Scientist: The target is a DUF4468 domain-containing protein from Prevotellaceae, possibly just one domain of it: MKKYLLLLLAFAFLTSTNSIAQKFECMDFISKQAKWNAIKKSSNKKWAKEAIKQFPLNLDGDIYYKYTVFNNCNMTIKEMTKRSDGFLKSILNLEKGAEIKIDTINNICYGEGKWANVGQVIGLYNATIIHAELKIRIKIYKDSLTFETKVPHYILGAFDLFKNGAESNLISPKDVFPSNLNGNHKESYSQAFINCNAYSYNIMSSFLSYLNKHNDDKNIDTW

The starting design is a 91-residue minibinder: MKRFLFSASDKNITLSVVAFVEKGKAMVYFELGKKFTSAVVPLKEESFNGEKVEVEIDFDGKKYKFEIDRKEGIVTINGKYKLKAKVQEYE

The predicted pose of the binder on its target:
Amino acid sequence: MKKYLLLLLAFAFLTSTNSIAQKFECMDFISKQAKWNAIKKSSNKKWAKEAIKQFPLNLDGDIYYKYTVFNNCNMTIKEMTKRSDGFLKSILNLEKGAEIKIDTINNICYGEGKWANVGQVIGLYNATIIHAELKIRIKIYKDSLTFETKVPHYILGAFDLFKNGAESNLISPKDVFPSNLNGNHKESYSQAFINCNAYSYNIMSSFLSYLNKHNDDKNIDTW
Amino acid sequence: MKRFLFSASDKNITLSVVAFVEKGKAMVYFELGKKFTSAVVPLKEESFNGEKVEVEIDFDGKKYKFEIDRKEGIVTINGKYKLKAKVQEYE
């Protein structure tokens, strides 16, 4: 009886290790479901603290992510490049001003796009609308690839009926919420920060899933 | 006070129009390629019911006319170029 239990445990161990070895893995990415609690307008300082805990900024205060994805499935550089290009085409709707470029010499895929309306506050006599630029870079190596996303600028459109005035500005995210709580439009900037970080996590999660979806067809003998 | 936000975008265009129909004014953000502008413009009297909104701006030395059909969810730019529009209503 004890001998059979040890054999069962050894068999379970062997089967679990085999299933792990044949996919793309990113050890430092944990898919986060954004826990966006209701935000009170009057508490921007508390909201900034909670936002930083949930989405820590990089050293220069940019909305920037870089992940290394390990190739545990013997996919060639050529196939990884093709799959990465296909991913960018699938998520960067070309009808929304996206640009996709491939450097086949250095095995780099570039994507540029836009997230519209990442922040908006529509008041009785004024409005603020924020859009975000998006850049994606995927560099492919023999046994891995890197996945980078950056929001280099917000585009602010702000309007005031009393002043009969409008402004539109290119804004660096590091100069506003949560890194700088001085100035105007704090509610819309907090929305933009939260949405852009959540979208960045969602894109990375989607990328990892996209890389892995075809491996099952080739590496698993299923019906 | 009733306001409508119309949002439309494609490859080279981003448009946001906030129609303050009871004030006869609209706030317009327009992006074409790498250039963008924001303006406060009058609404034509025909637009005051919010069903069909017409605004005009000056951008990059040219006039751009935006005709928005709230029911159909369509923006027509300079009488020719059509985009789907998302509509949001605010009280």

Where do they meet?

Colleague: The binder's strands lie against target strands carrying I122, H131, I155 and F159, and loops carrying E95, L124, Y125 and L161. Residues numbered above 91 are the target's; the rest I mention are the binder's. All structures and binding outcomes here are computed, not measured. Each variant is compared with the baseline, the best design so far.

Scientist: Can D10E+F20L+E31L be regarded as beneficial for engaging the target?

Colleague: No, it is predicted to be detrimental. F20 rests against the target's L124, Y125 and L161, which the smaller leucine hardly reaches. L31 meets I155 but gives up the salt bridge to K114, and E10 makes no lasting contact.

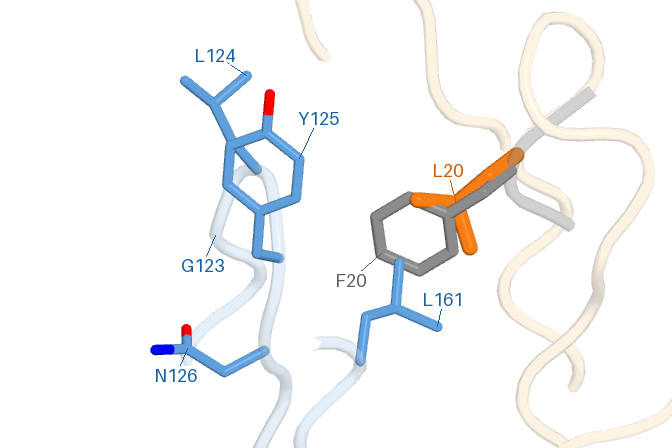
F20L beside L124, Y125 and L161, with the old side chain gray, the new one orange and target residues blue. Dashes in these pictures mark polar contacts in a single prediction; the text follows the consensus of the predictions, so the two can differ.

Scientist: Should I expect V28L+F36W to leave binding intact, or change it?

Colleague: Change it, for the worse, in the prediction. W36 keeps the target's I155 and L170 but loses S168 and N169, while L28 contributes no stable contact. Distant contacts go too, including S7's hydrogen bond to N117, so the larger side chains may shift the binder.

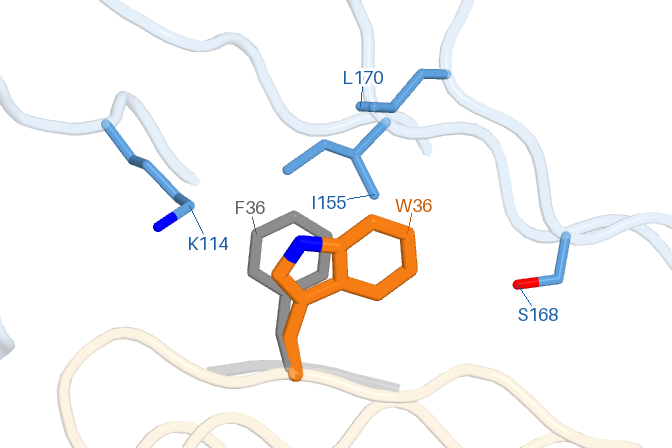
F36W near target K114, I155, S168 and L170, with the old binder laid onto the new pose.

Scientist: Could you tell me whether M27R+S38N improves affinity?

Colleague: No, predicted affinity drops sharply, and no reliable complex emerges. M27 and S38 both lie against the target's F159. A charged arginine and a larger polar asparagine may be hard to accommodate beside that nonpolar ring.

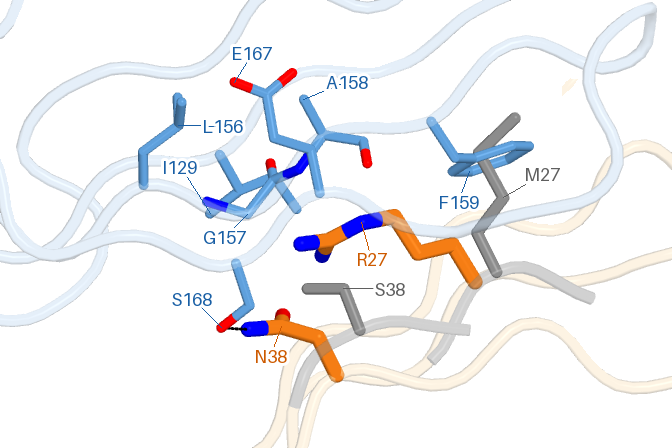
M27R and S38N near target I129, F159, E167 and S168.

Scientist: Tell me whether M1Y+K11E+F20M+V40A affects binding.

Colleague: It seems to: modelled binding weakens. Y1 loses the target's Y125. E11 lacks K11's backbone hydrogen bonds and brings negative charge close to E95, which probably repels it. M20 and A40 both reach F159, apparently without compensating.

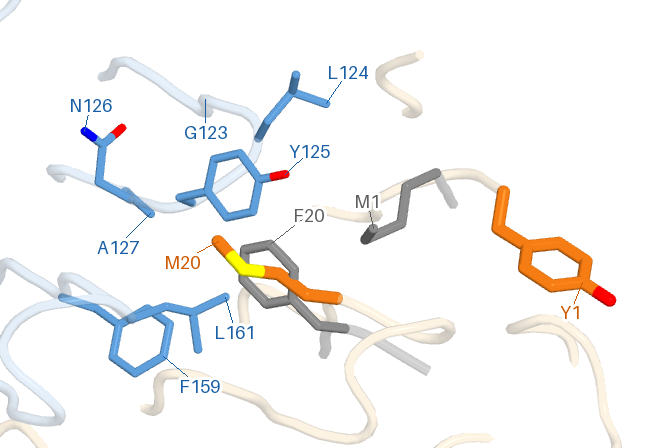
F20M and M1Y near target L124, Y125, F159 and L161.

Scientist: Is L5A+E91L beneficial?

Colleague: No, it is computed to be detrimental. Position 5 only grazes the target near Q120 either way, and position 91 never settles against it. The contacts don't explain the loss.

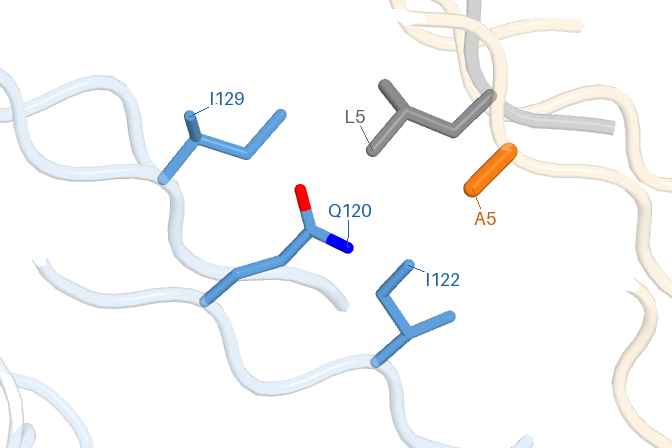
L5A near target Q120, I122 and I129.

Scientist: Does F20V+K25N+M27Q+A39G leave binding intact, or change it?

Colleague: The prediction changes greatly for the worse, with no trustworthy placement of the binder. F20, K25 and M27 all lean on the target's L161. Shorter or more polar replacements plausibly undo that packing, and glycine may loosen the strand.

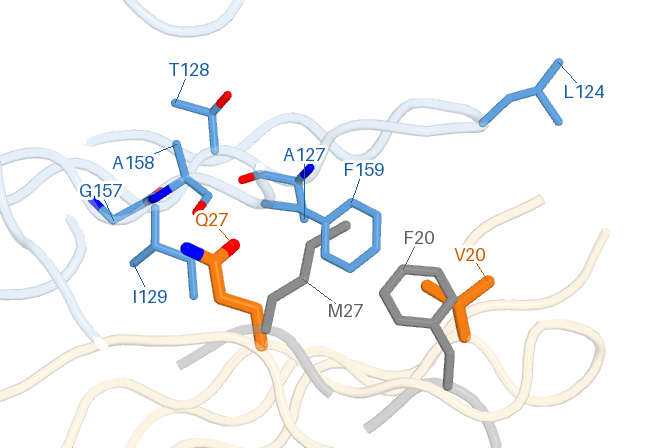
M27Q and F20V near target L124, A127, I129 and F159.

Scientist: Does S16Y+F20D improve affinity?

Colleague: No, expected affinity falls steeply, and the pose becomes uncertain. Aspartate replaces the ring against the target's L124 and L161 with a charge that is costly to bury. Tyrosine may also crowd the space by N117 and H131, which serine only brushes.

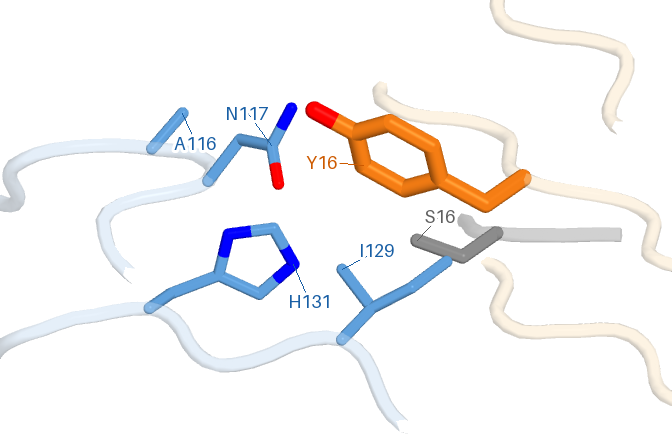
S16Y near target N117, I129 and H131.

Scientist: Tell me whether R3Q+Q88L affects binding.

Colleague: It seems to: predicted binding weakens. R3 hydrogen-bonds to the target backbone at I122 and G123, and Q88 to Q120. The shorter Q3 and nonpolar L88 keep none of those bonds, a likely cost.

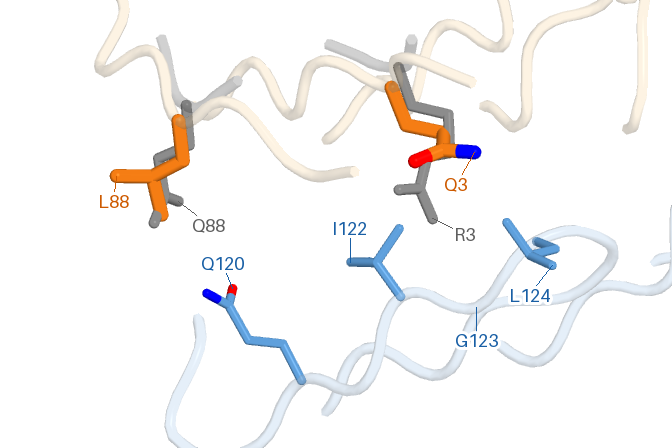
R3Q and Q88L near target Q120, I122, G123 and L124.

Scientist: Can M27R+A39K+V40L be considered beneficial?

Colleague: No, it is predicted to be severely detrimental, leaving no dependable pose. All these positions lie near the target's F159 or A166. Arginine at 27 again accompanies a collapse, though the added charge and bulk at 39 and 40 could contribute.

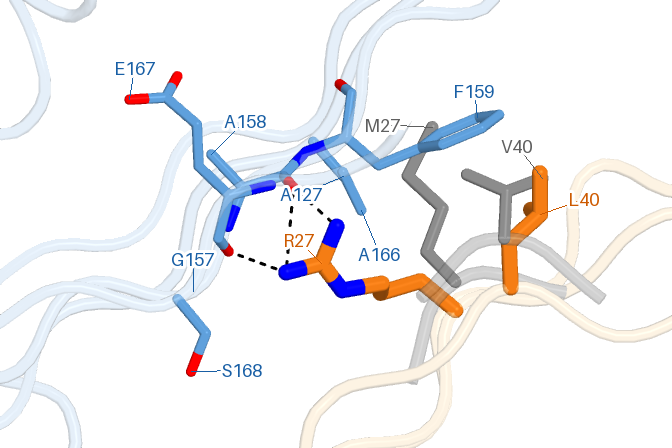
M27R and V40L near target A127, F159 and A166.

Scientist: Should I expect R3K+V28I+Q88R to preserve binding, or change it?

Colleague: Expect a change for the worse. K3 keeps a hydrogen bond to the target's G123 backbone but not to I122, and R88 loses the bond to Q120. I28 still only skims F159. Keeping the charge at 3 doesn't suffice in this combination.

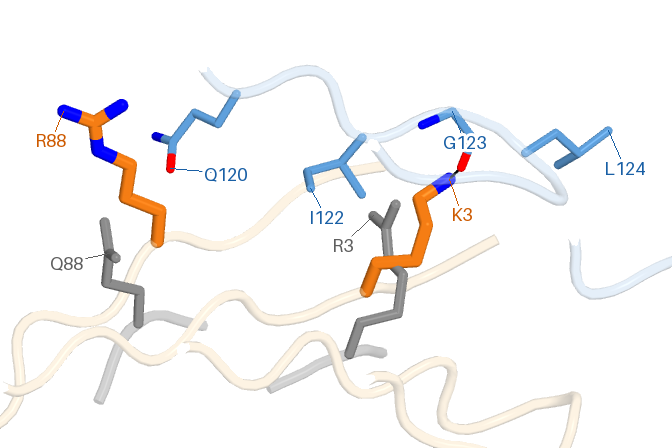
R3K and Q88R near target Q120, I122 and G123.

Scientist: Could you say whether S16N+F20Y+F36H improves affinity?

Colleague: Yes, predicted affinity improves, and this becomes the baseline. N16 reaches further than serine, hydrogen-bonding to the target's N117 and H131 and touching I129. Y20 keeps a ring against L124 and L161 while bonding to the backbone of G123 and N126, presumably through its hydroxyl. H36 stays on I155 and bonds to S168. Each adds polar pairing alongside packing, so none gets sole credit.

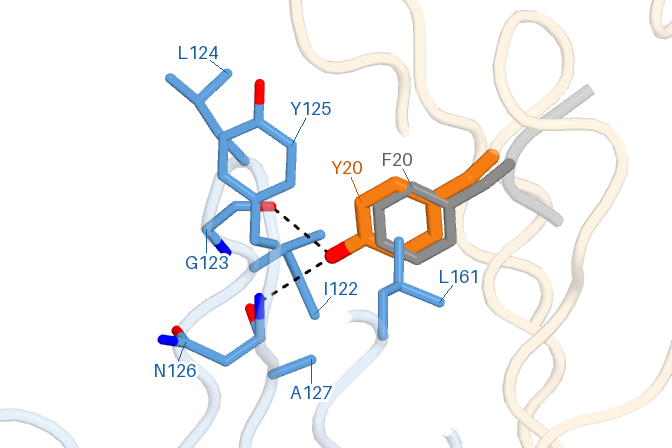
F20Y near target G123, L124, N126 and L161.

Scientist: Tell me whether R3F+K11R+Y20W+A39S affects binding.

Colleague: It seems to: computed binding weakens greatly. W20 touches the target's Y125 and L161 but lacks tyrosine's backbone bonds. F3 keeps arginine's packing, R11 moves its backbone bond from G97 to K96, and S39 remains peripheral. Y90 also loses its bond to Q120, so lost polar pairing may be part of the cause.

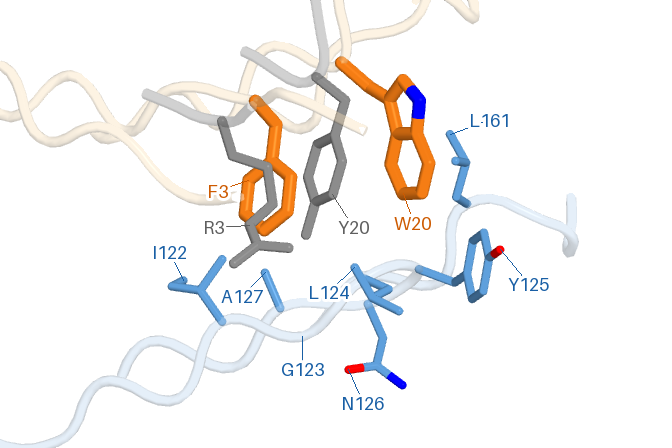
Y20W and R3F near target I122, G123, Y125 and L161.

Scientist: Is L5V+Y20W+K25S+V40S beneficial?

Colleague: No, it is modelled as detrimental. W20 packs broadly and bonds to the target's L124 backbone, but loses G123 and the bond to N126. S25 gives up lysine's grip on L161 and N164, although S40 bonds to N164 and V5 stays on I122. Tyrosine's geometry may matter more than a larger ring.

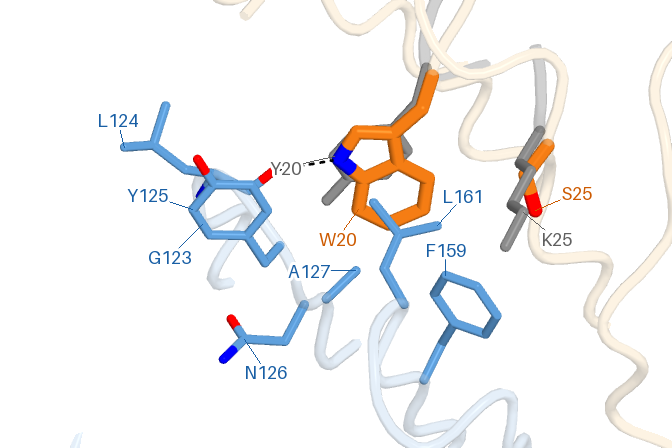
Y20W and K25S near target L124, N126, F159 and L161.

Scientist: Will L5Y+D10P+N16S+V28A leave binding intact, or change it?

Colleague: Change it, much for the worse, by prediction. S16 keeps the target's N117 but loses H131 and I129. Y5 leaves I122 for N117, Q120 and I129. P10 and A28 offer little contact, and proline may distort its strand.

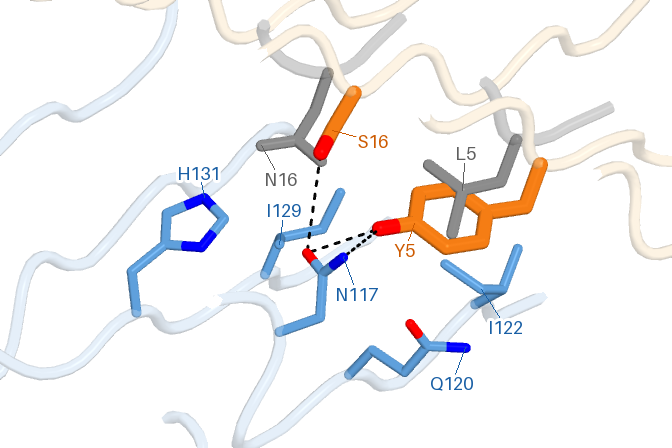
L5Y and N16S near target N117, Q120, I122, I129 and H131.

Scientist: Does D10Q+T14I improve affinity?

Colleague: Yes, modelled affinity improves, making this the baseline. T14 only grazes the target's K114 and H131, whereas I14 nestles against A116 and H131, probably burying more nonpolar surface. Q10 makes little contact, but removing a negative charge near E95 could help.

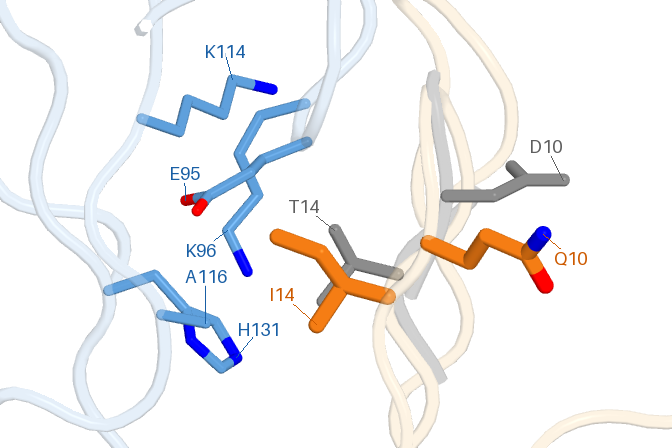
T14I and D10Q near target E95, K96, A116 and H131.

Scientist: Tell me whether M27A+S38A+N49D+Y90F affects binding.

Colleague: It seems to: predicted binding improves, and this becomes the baseline. A27 keeps only the target's F159. A38 touches F159 and E167, giving up serine's bonds to S168, which H36 bonds to again. F90 keeps I122 without the bond to Q120, and D49 has no steady contact. Lost contacts don't explain a gain, but small nonpolar residues may let the strands sit more comfortably over F159.

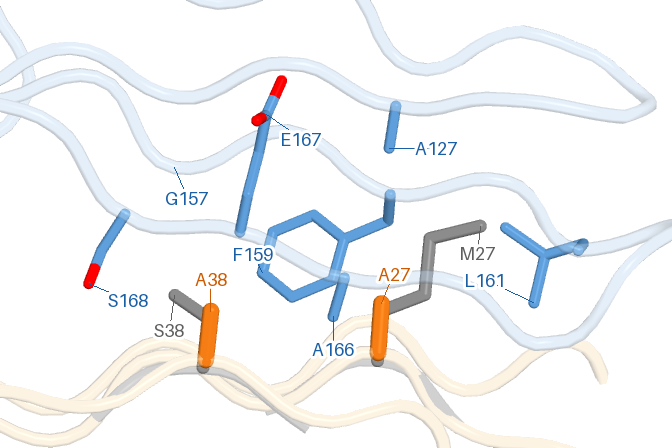
S38A and M27A near target F159, L161, E167 and S168.

Scientist: Which design is best overall?

Colleague: That last one, combining S16N+F20Y+F36H, D10Q+T14I and M27A+S38A+N49D+Y90F. Its predicted binding is far better than the starting design's, with a confidently modelled interface: MKRFLFSASQKNIILNVVAYVEKGKAAVYFELGKKHTAAVVPLKEESFDGEKVEVEIDFDGKKYKFEIDRKEGIVTINGKYKLKAKVQEFE

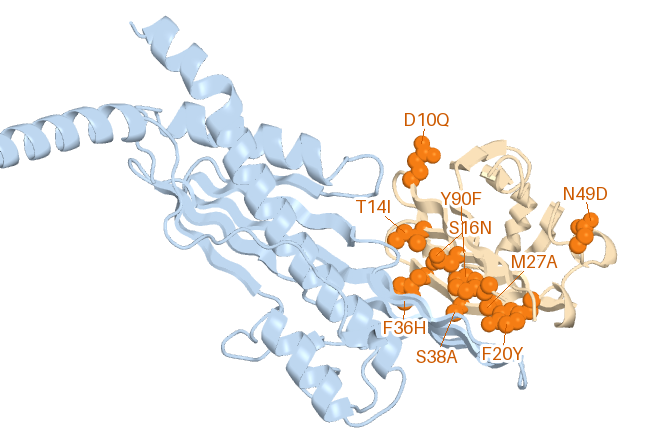
The final complex, with the target pale blue, the binder pale orange and side chains that differ from the start as orange spheres.

Scientist: So what does this target want from a binder?

Colleague: The predictions favor nonpolar packing with well-placed hydrogen bonds, though mutations came in groups, so individual preferences are inferred. They favor tyrosine at binder position 20, covering L124 and L161 while bonding to the target backbone; asparagine at 16 for N117 and H131; histidine at 36 for I155 and S168; isoleucine at 14 against H131; and alanines at 27 and 38 over F159. The best design also retains R3 and L5 by I122, K25 by L161 and N164, Y29 on H131 and I155, E31 paired with K114, and Q88 with Q120.

They disfavor arginine or glutamine at 27, losing the ring at 20, tryptophan at 20 or 36, and negative charge beside the target's E95.